# Mutating a helical minibinder against a class II aldolase domain protein

The surface covered by this binder combined two regions of its target, a bacterial class II aldolase/adducin N-terminal domain-containing protein. In one, proline-bearing loops lay beside a methionine and an arginine. In the other, a phenylalanine and a tryptophan adjoined a stretch of glycine and alanine, with lysines nearby. The binder, a 65-residue minibinder, laid two helices across this surface. All structures and binding outcomes described here were computed rather than measured.

Target sequence: MTDIAQVKDDLVTANRILAYHHVVDSFGHVSIRHPENPQHFLLSRARAPNCVEVGDIMEFTLDGKTVGHEPGKPYSERFIHGAVYEARPDVMAVVHNHSPNVVPFTVQSRRKLRPIMHMCAPIGTDIPTWDIAHKFGATNLLVTNMDMGRDLAQTLGKRTVALMRGHGSTVAGKSLRDVVFTSIYMEINAEMLIKAYQLGDGDIVPMSDEEVAANTKGRAGFTYERGWENWCRLVGRPYYPQNWEMGPGFSKTDK

Starting binder sequence: SMLDEAKRYLKYLERELAELLKKLKKAKPSDKKTVKWQIKRALSEIEDAIEAIEDLEEQEEEENR

This is the structural model for those sequences.
Amino acid sequence: MTDIAQVKDDLVTANRILAYHHVVDSFGHVSIRHPENPQHFLLSRARAPNCVEVGDIMEFTLDGKTVGHEPGKPYSERFIHGAVYEARPDVMAVVHNHSPNVVPFTVQSRRKLRPIMHMCAPIGTDIPTWDIAHKFGATNLLVTNMDMGRDLAQTLGKRTVALMRGHGSTVAGKSLRDVVFTSIYMEINAEMLIKAYQLGDGDIVPMSDEEVAANTKGRAGFTYERGWENWCRLVGRPYYPQNWEMGPGFSKTDK
Amino acid sequence: SMLDEAKRYLKYLERELAELLKKLKKAKPSDKKTVKWQIKRALSEIEDAIEAIEDLEEQEEEENR
């Protein structure tokens, strides 16, 4: 079974990796569902992701109440995470971001965010935009209670990504490594798509539903290890191989 | 190879499932819901790993025809 201390350490690393790739800056956040208690999740205290330390990691009930260790104030938007976990028992990790190339797709409906290269297939072909004003009227756009979080989670449905008008996006995944990979390539895809539109008036040919299905069919937990190891190295964080054993290359690298 | 990695991952998941089934037999009533949730997650990941293996084996067979 997974060591909770190791999970918290990986969560710190995820914060650093997402910051390195400009998916998050000072204000985005990443969480993981507690692997031994599906009614709790782990998320740092309010702190810039690149500054997060192991001691900053807090535990929450799904409705956003702190459990135990309380090193500081929680993120005001922790309800995004709790509501997704409440609605989706299959989700083990959540990223909320203000990714700068993704945000433009949240404020207009004609040019949709769609995967345009094979690495980006996990974001899916049906990416809805959630508009907080539809149910809650004029607000400051922040998701500060469970009612708001649940409405966002309803729009997300079974999908991987929901865009948030004028705000950012929320990405759900089966693992921390999954959600980090997907979030990085979503930002890259958004930038490339904007550049594709800038090349001229020609039609954009995104991946088809069938191409996305074919791409994601072969993805499983092991798929993300090579990227995760690379990103740990890039941000100066330790890489801890999964318990399913390393191939010969991993063993040589770890010594 | 990717196929070897997928097979090692499946073997790990099989061991995890076996341990979870033992845990379910011994679980207190209050813990059974959580253990069943863990089993469902393991089964879902096993299904994904099997699909990955089938896809990789088909690719090797096509390359060898």

Helix 1 of the binder rested mainly on target F222 and W244, while helix 2 ran from target P38 and M92, past K174, to G218. Each candidate was made from the best design so far, called the template, and compared with it.

## Candidate 1: Y9I

Binder Y9, in helix 1, lay against target A220, G221, F222 and W244. With Y9I installed, the design was predicted to be an inferior binder. Isoleucine still touched both aromatic residues but no longer reached A220 or G221. Hydrophobicity alone was apparently insufficient, and the length and flat face of tyrosine probably fitted the site better.

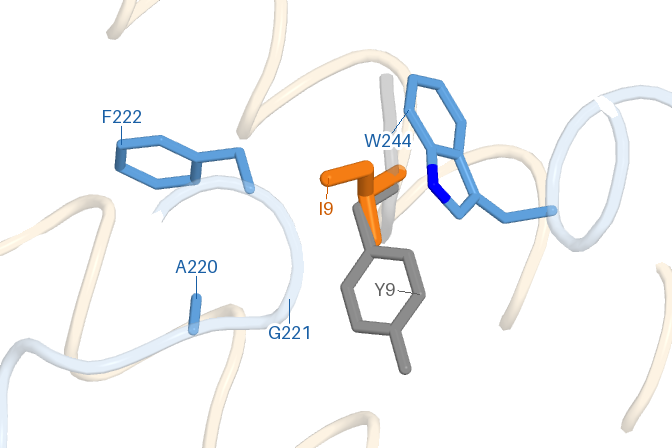
Y9I beside target A220, G221, F222 and W244, with the old side chain in gray, the new one in orange and target residues in blue. Dashes in these pictures mark polar contacts in a single prediction; the text follows the consensus of the predictions, so the two can differ.

## Candidate 2: E16R and A52T

Binder E16, in helix 1, only grazed target M1, whereas A52, in helix 2, sat against target G218 and F222. Together, E16R and A52T left the design a weaker predicted binder. No reliable bound arrangement emerged, so there were no new contacts to interpret. A branched threonine may have crowded a space suited to alanine, but its effect could not be separated from that of the charge reversal.

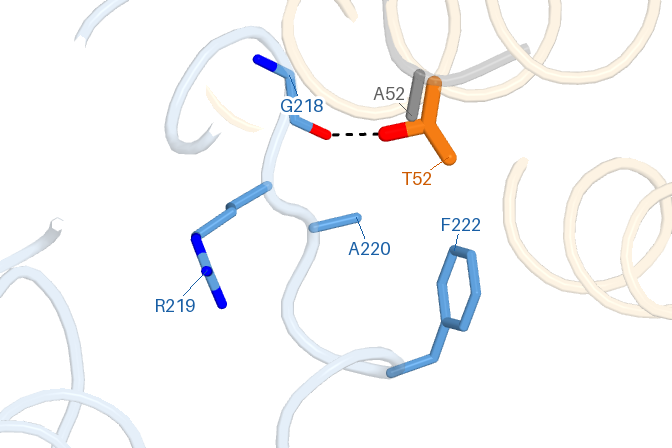
A52T with target G218, R219, A220 and F222.

## Candidate 3: A6T and D55S

Binder A6, in helix 1, rested on target F222, and D55, in helix 2, brushed target K217. The prediction for A6T with D55S placed the pair below the template. T6 kept the contact with F222 and S55 lightly touched target K217 and G218, but binder A52 lost its packing on F222. The larger threonine may have disturbed how the helices shared that ring, although neither mutation was tested alone.

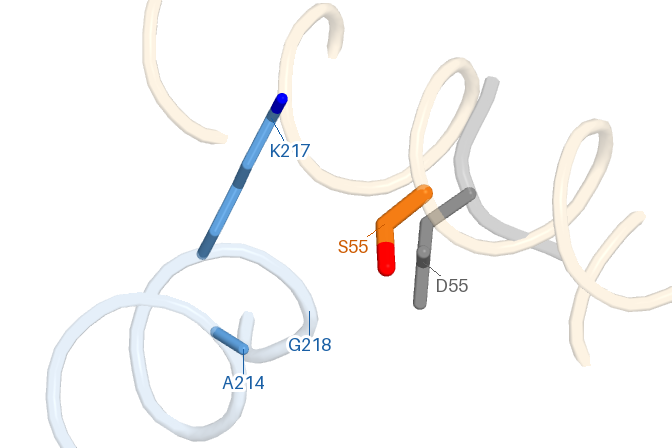
D55S with target A214, K217 and G218.

## Candidate 4: L20M

Binder L20, in helix 1, made only glancing contact with target M1. In the prediction, L20M amounted to a neutral change, and the template was retained. The methionine found no lasting partner on the target, suggesting that this exchange of hydrophobic side chains lay outside the working interface.

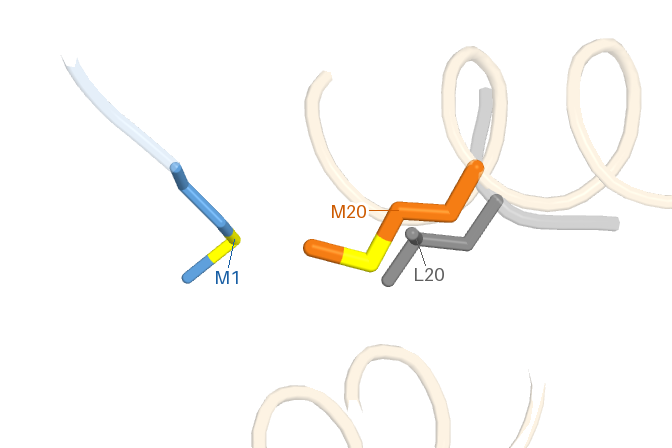
L20M with target M1.

## Candidate 5: L20A and D48L

L20A shortened the same peripheral leucine, while D48L replaced a helix 2 aspartate that formed a salt bridge with target K174. The pair was expected to weaken binding greatly, and the binder could no longer be placed with confidence. Leucine cannot pair with a lysine's charge, which made the lost salt bridge a plausible cause. However, alanine at position 20 could also have loosened the binder's own packing in a way that methionine did not.

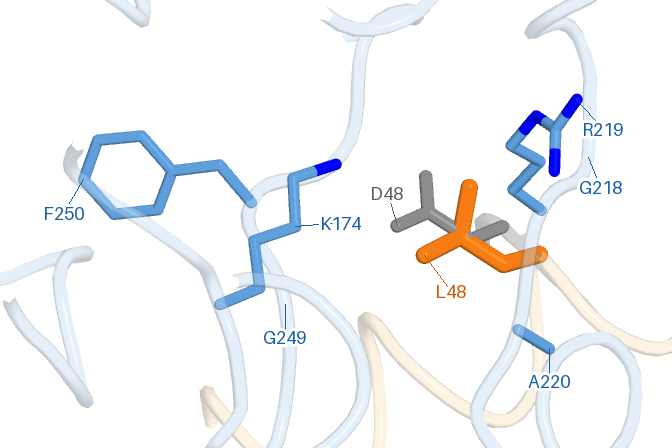
D48L with target K174, G218, R219, A220, G249 and F250.

## Candidate 6: Y9R

Y9R put arginine in place of the binder tyrosine that spanned target A220, G221, F222 and W244. Here the mutation lowered predicted binding sharply, leaving no dependable model of the complex. A flexible, charged side chain was probably a poor match for this largely nonpolar patch. Taken with Y9I, the result suggested that neither length nor hydrophobicity alone could replace the aromatic ring.

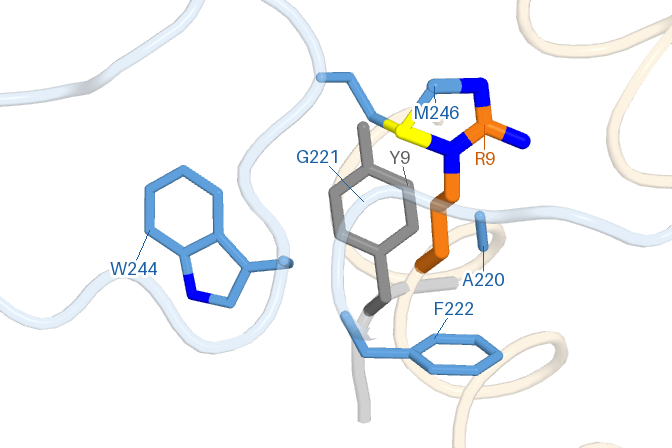
Y9R with target A220, G221, F222, W244 and M246.

## Candidate 7: Q38F

Binder Q38, in helix 2, formed a hydrogen bond to the backbone of target P35. With Q38F installed, the design was modelled as a far inferior binder, and its position on the target became uncertain. A phenylalanine side chain cannot donate that hydrogen bond, and its bulk may also have been hard to accommodate against the loop.

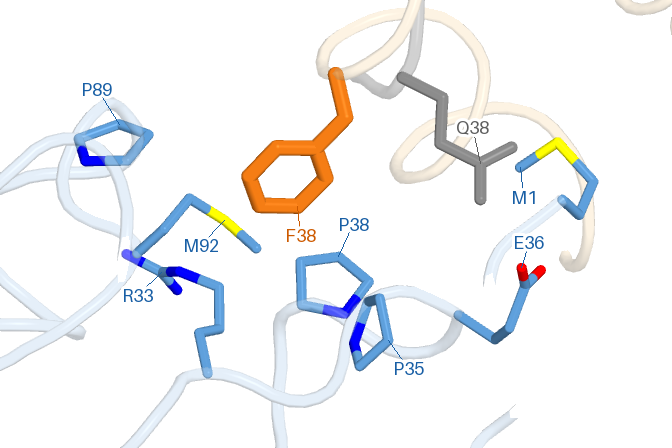
Q38F laid onto the template's pose, with target residues including R33, P35, E36, P38, P89 and M92.

## Candidate 8: W37L

Binder W37, in helix 2, nestled against target R33, P38 and M92 and hydrogen-bonded to the backbone of P89. W37L left the design a much weaker binder in the prediction, with no trustworthy bound arrangement. Tryptophan combines a broad packing surface with a ring NH that donates a hydrogen bond. Leucine offers less surface and no side-chain donor, so the mutation probably removed an anchor.

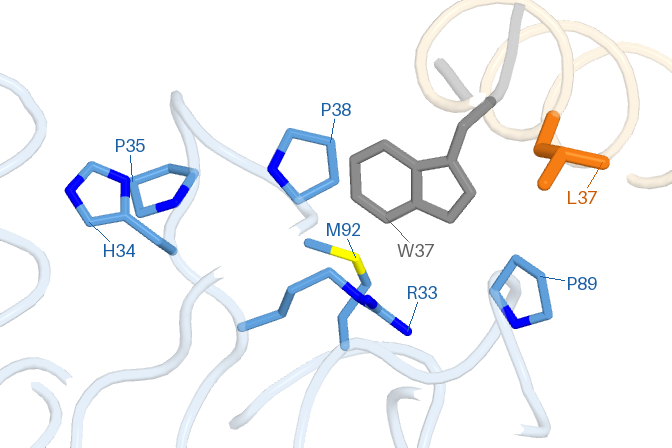
W37L with target R33, H34, P35, P38, P89 and M92.

## Candidate 9: R8N and E45S

Binder R8, in helix 1, skimmed target W244, E245 and G247, while E45, in helix 2, hydrogen-bonded to the backbone of target G221. Computation placed R8N with E45S below the template. N8 retained only a faint contact with W244, and S45 had no consistent target contact. Serine was probably too short to reach the backbone, though removing a positive charge near target E245 may also have contributed.

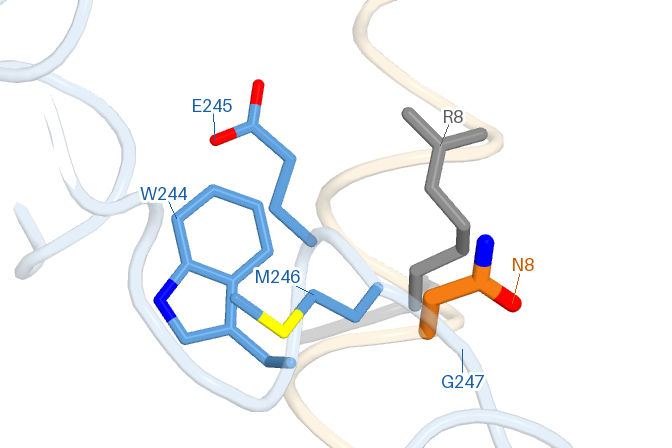
R8N with target W244, E245, M246 and G247.

## Candidate 10: E5F

Binder E5, early in helix 1, lightly touched target F222 and W244. The computed verdict on E5F was a neutral change, and it was not adopted. Despite the aromatic residues nearby, F5 made no persistent contact with the target. Proximity to a hydrophobic patch was evidently not enough to make a new ring pack against it.

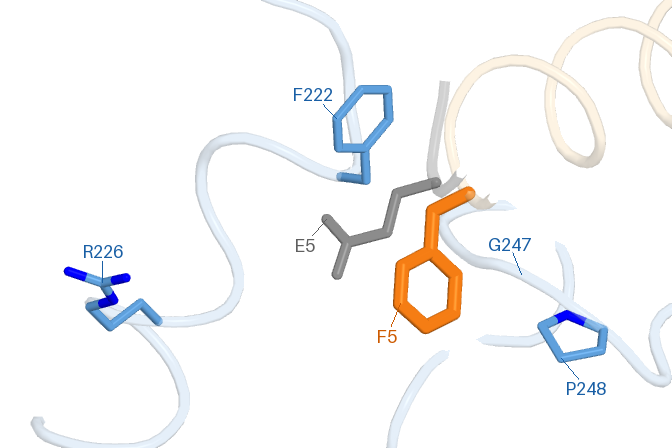
E5F with target F222, R226, G247 and P248.

## Candidate 11: E47K

Binder E47, in helix 2, had no regular contact with the target. E47K was expected to leave binding as it was, so the starting design remained the template. The lysine also stayed clear of the target, which probably explained why even a charge reversal was tolerated.

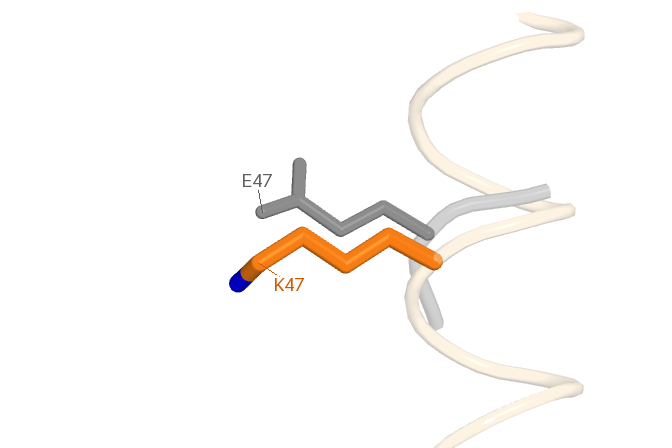
E47K, with no target residue close enough to be drawn.

## Candidate 12: E51N

Binder E51, in helix 2, just reached target K217. Here E51N raised predicted binding, and this candidate became the template. N51 packed against K217, while on the other helix binder E5 settled onto target F222 and W244, although this brought it near the like charge of target E245.

Glutamate might seem the natural partner for lysine, but E51 had formed no salt bridge. The shorter, neutral amide may have allowed the binder to seat more closely.

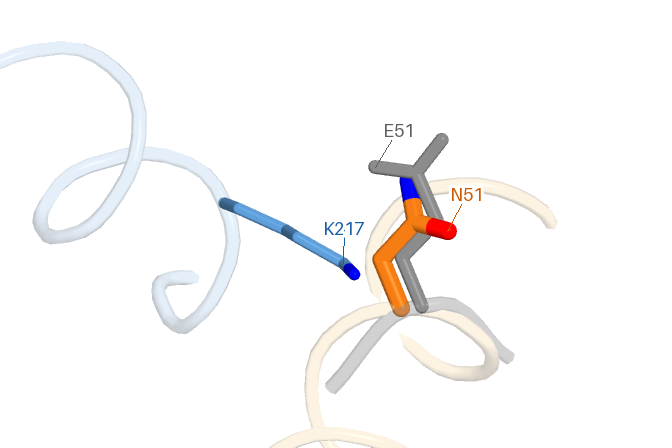
E51N with target K217.

## Candidate 13: L56Y

Binder L56, late in helix 2, made marginal contact with target F222. With L56Y installed, the design was predicted to be inferior to the new template. Tyrosine did pack on F222, but binder E5 moved away from target W244 and E245, and a hydrogen bond from binder S44 to target K174 was lost. Accommodating the larger ring seemed to cost more elsewhere than it gained locally.

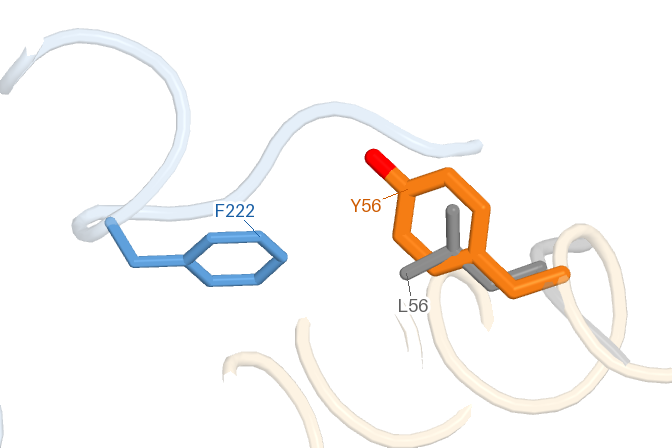
L56Y with target F222.

## Candidate 14: R41L

Binder R41, one helical turn from W37, leaned on target M92. R41L left the design a stronger predicted binder and joined E51N in the template. Leucine packed on the same methionine, so the contacts alone did not explain the gain. One possibility was that a compact hydrophobic residue provided this packing without the cost of restraining and partly burying a long, charged one.

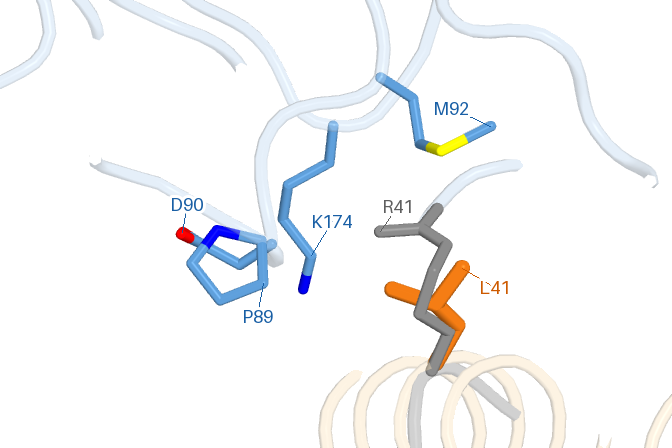
R41L with target P89, D90, M92 and K174.

## Candidate 15: E16Q and D55V

Binder E16 still only grazed target M1, while D55 now rested on target G218. Modelling placed E16Q with D55V above the template, and both mutations were carried forward. Q16 had no stable target contact, whereas V55 packed against both K217 and G218. In addition, binder L41 gained contact with target D90, and binder E54 formed a salt bridge with target K217.

Valine may have suited the glycine and the aliphatic stem of the lysine better than aspartate did. The mutations came together, however, and each removed a negative charge, so neither could be given sole credit.

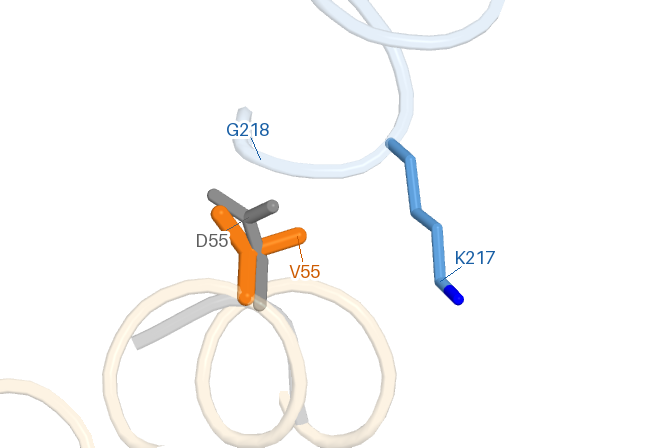
D55V with target K217 and G218.

## Candidate 16: S44K and E45L

In the middle of helix 2, binder S44 hydrogen-bonded to target K174, and binder E45 to the backbone of target G221. In the prediction, S44K with E45L amounted to a large setback. The binder shifted on the target and both hydrogen bonds disappeared. K44 found no steady partner, L45 packed on target F250 instead, and binder E5 drew away from target F222, W244 and E245. Repulsion between the two lysines, leucine's inability to replace the bond to G221, or both could have been responsible.

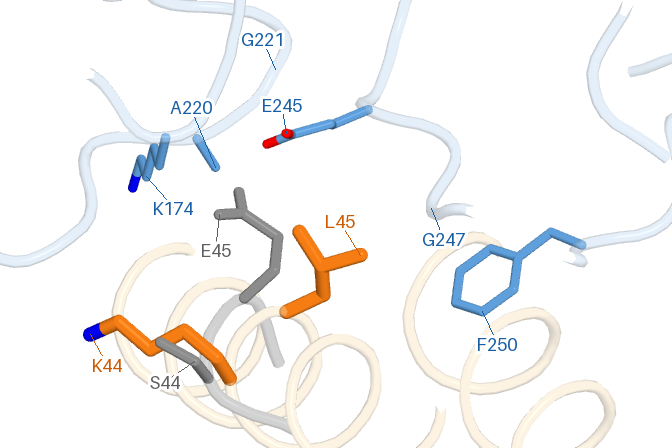
E45L and S44K with target K174, A220, G221, E245, G247 and F250.

## The resulting design

The best design was candidate 15, which carried E16Q, R41L, E51N and D55V. It was predicted to bind far better than the starting design, and its interface was modelled with confidence.

Final binder sequence: SMLDEAKRYLKYLERQLAELLKKLKKAKPSDKKTVKWQIKLALSEIEDAINAIEVLEEQEEEENR

Several unchanged residues also took part in this model. Binder R8 hydrogen-bonded to the backbone of target W244 and E245, and target E36 received a salt bridge from binder K23 and a hydrogen bond from binder Q38.

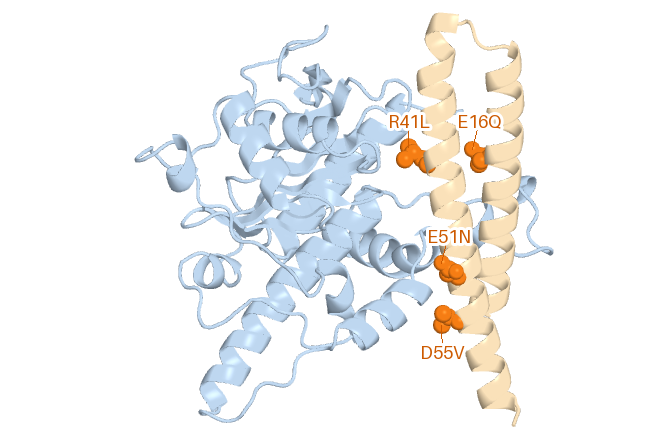
The whole final complex, with the target in pale blue, the binder in pale orange and side chains that differ from the start as orange spheres.

## What this target wants from a binder

The predictions favored two aromatic anchors on the binder: tyrosine at position 9, against target G221, F222 and W244, and tryptophan at 37, among target R33, P38, P89 and M92. They also favored glutamine at 38, within bonding reach of the target P35 backbone. Binder S44 and D48, facing target K174, and binder E45, facing target G221, appeared worth keeping as polar partners, as did the small alanines at 6 and 52 beside target F222, although the evidence for these came from paired mutations.

Predicted gains came with compact, uncharged side chains along helix 2: leucine at 41 on target M92, asparagine at 51 on target K217 and, in company with E16Q, valine at 55 on target K217 and G218. Binder positions 5, 20 and 47 accepted the single mutations tried without benefit. The predictions argued against replacing the aromatic anchors, trading hydrogen bonds or the K174 salt bridge for hydrophobic bulk, and enlarging the residues at binder positions 6, 52 and 56 around target F222.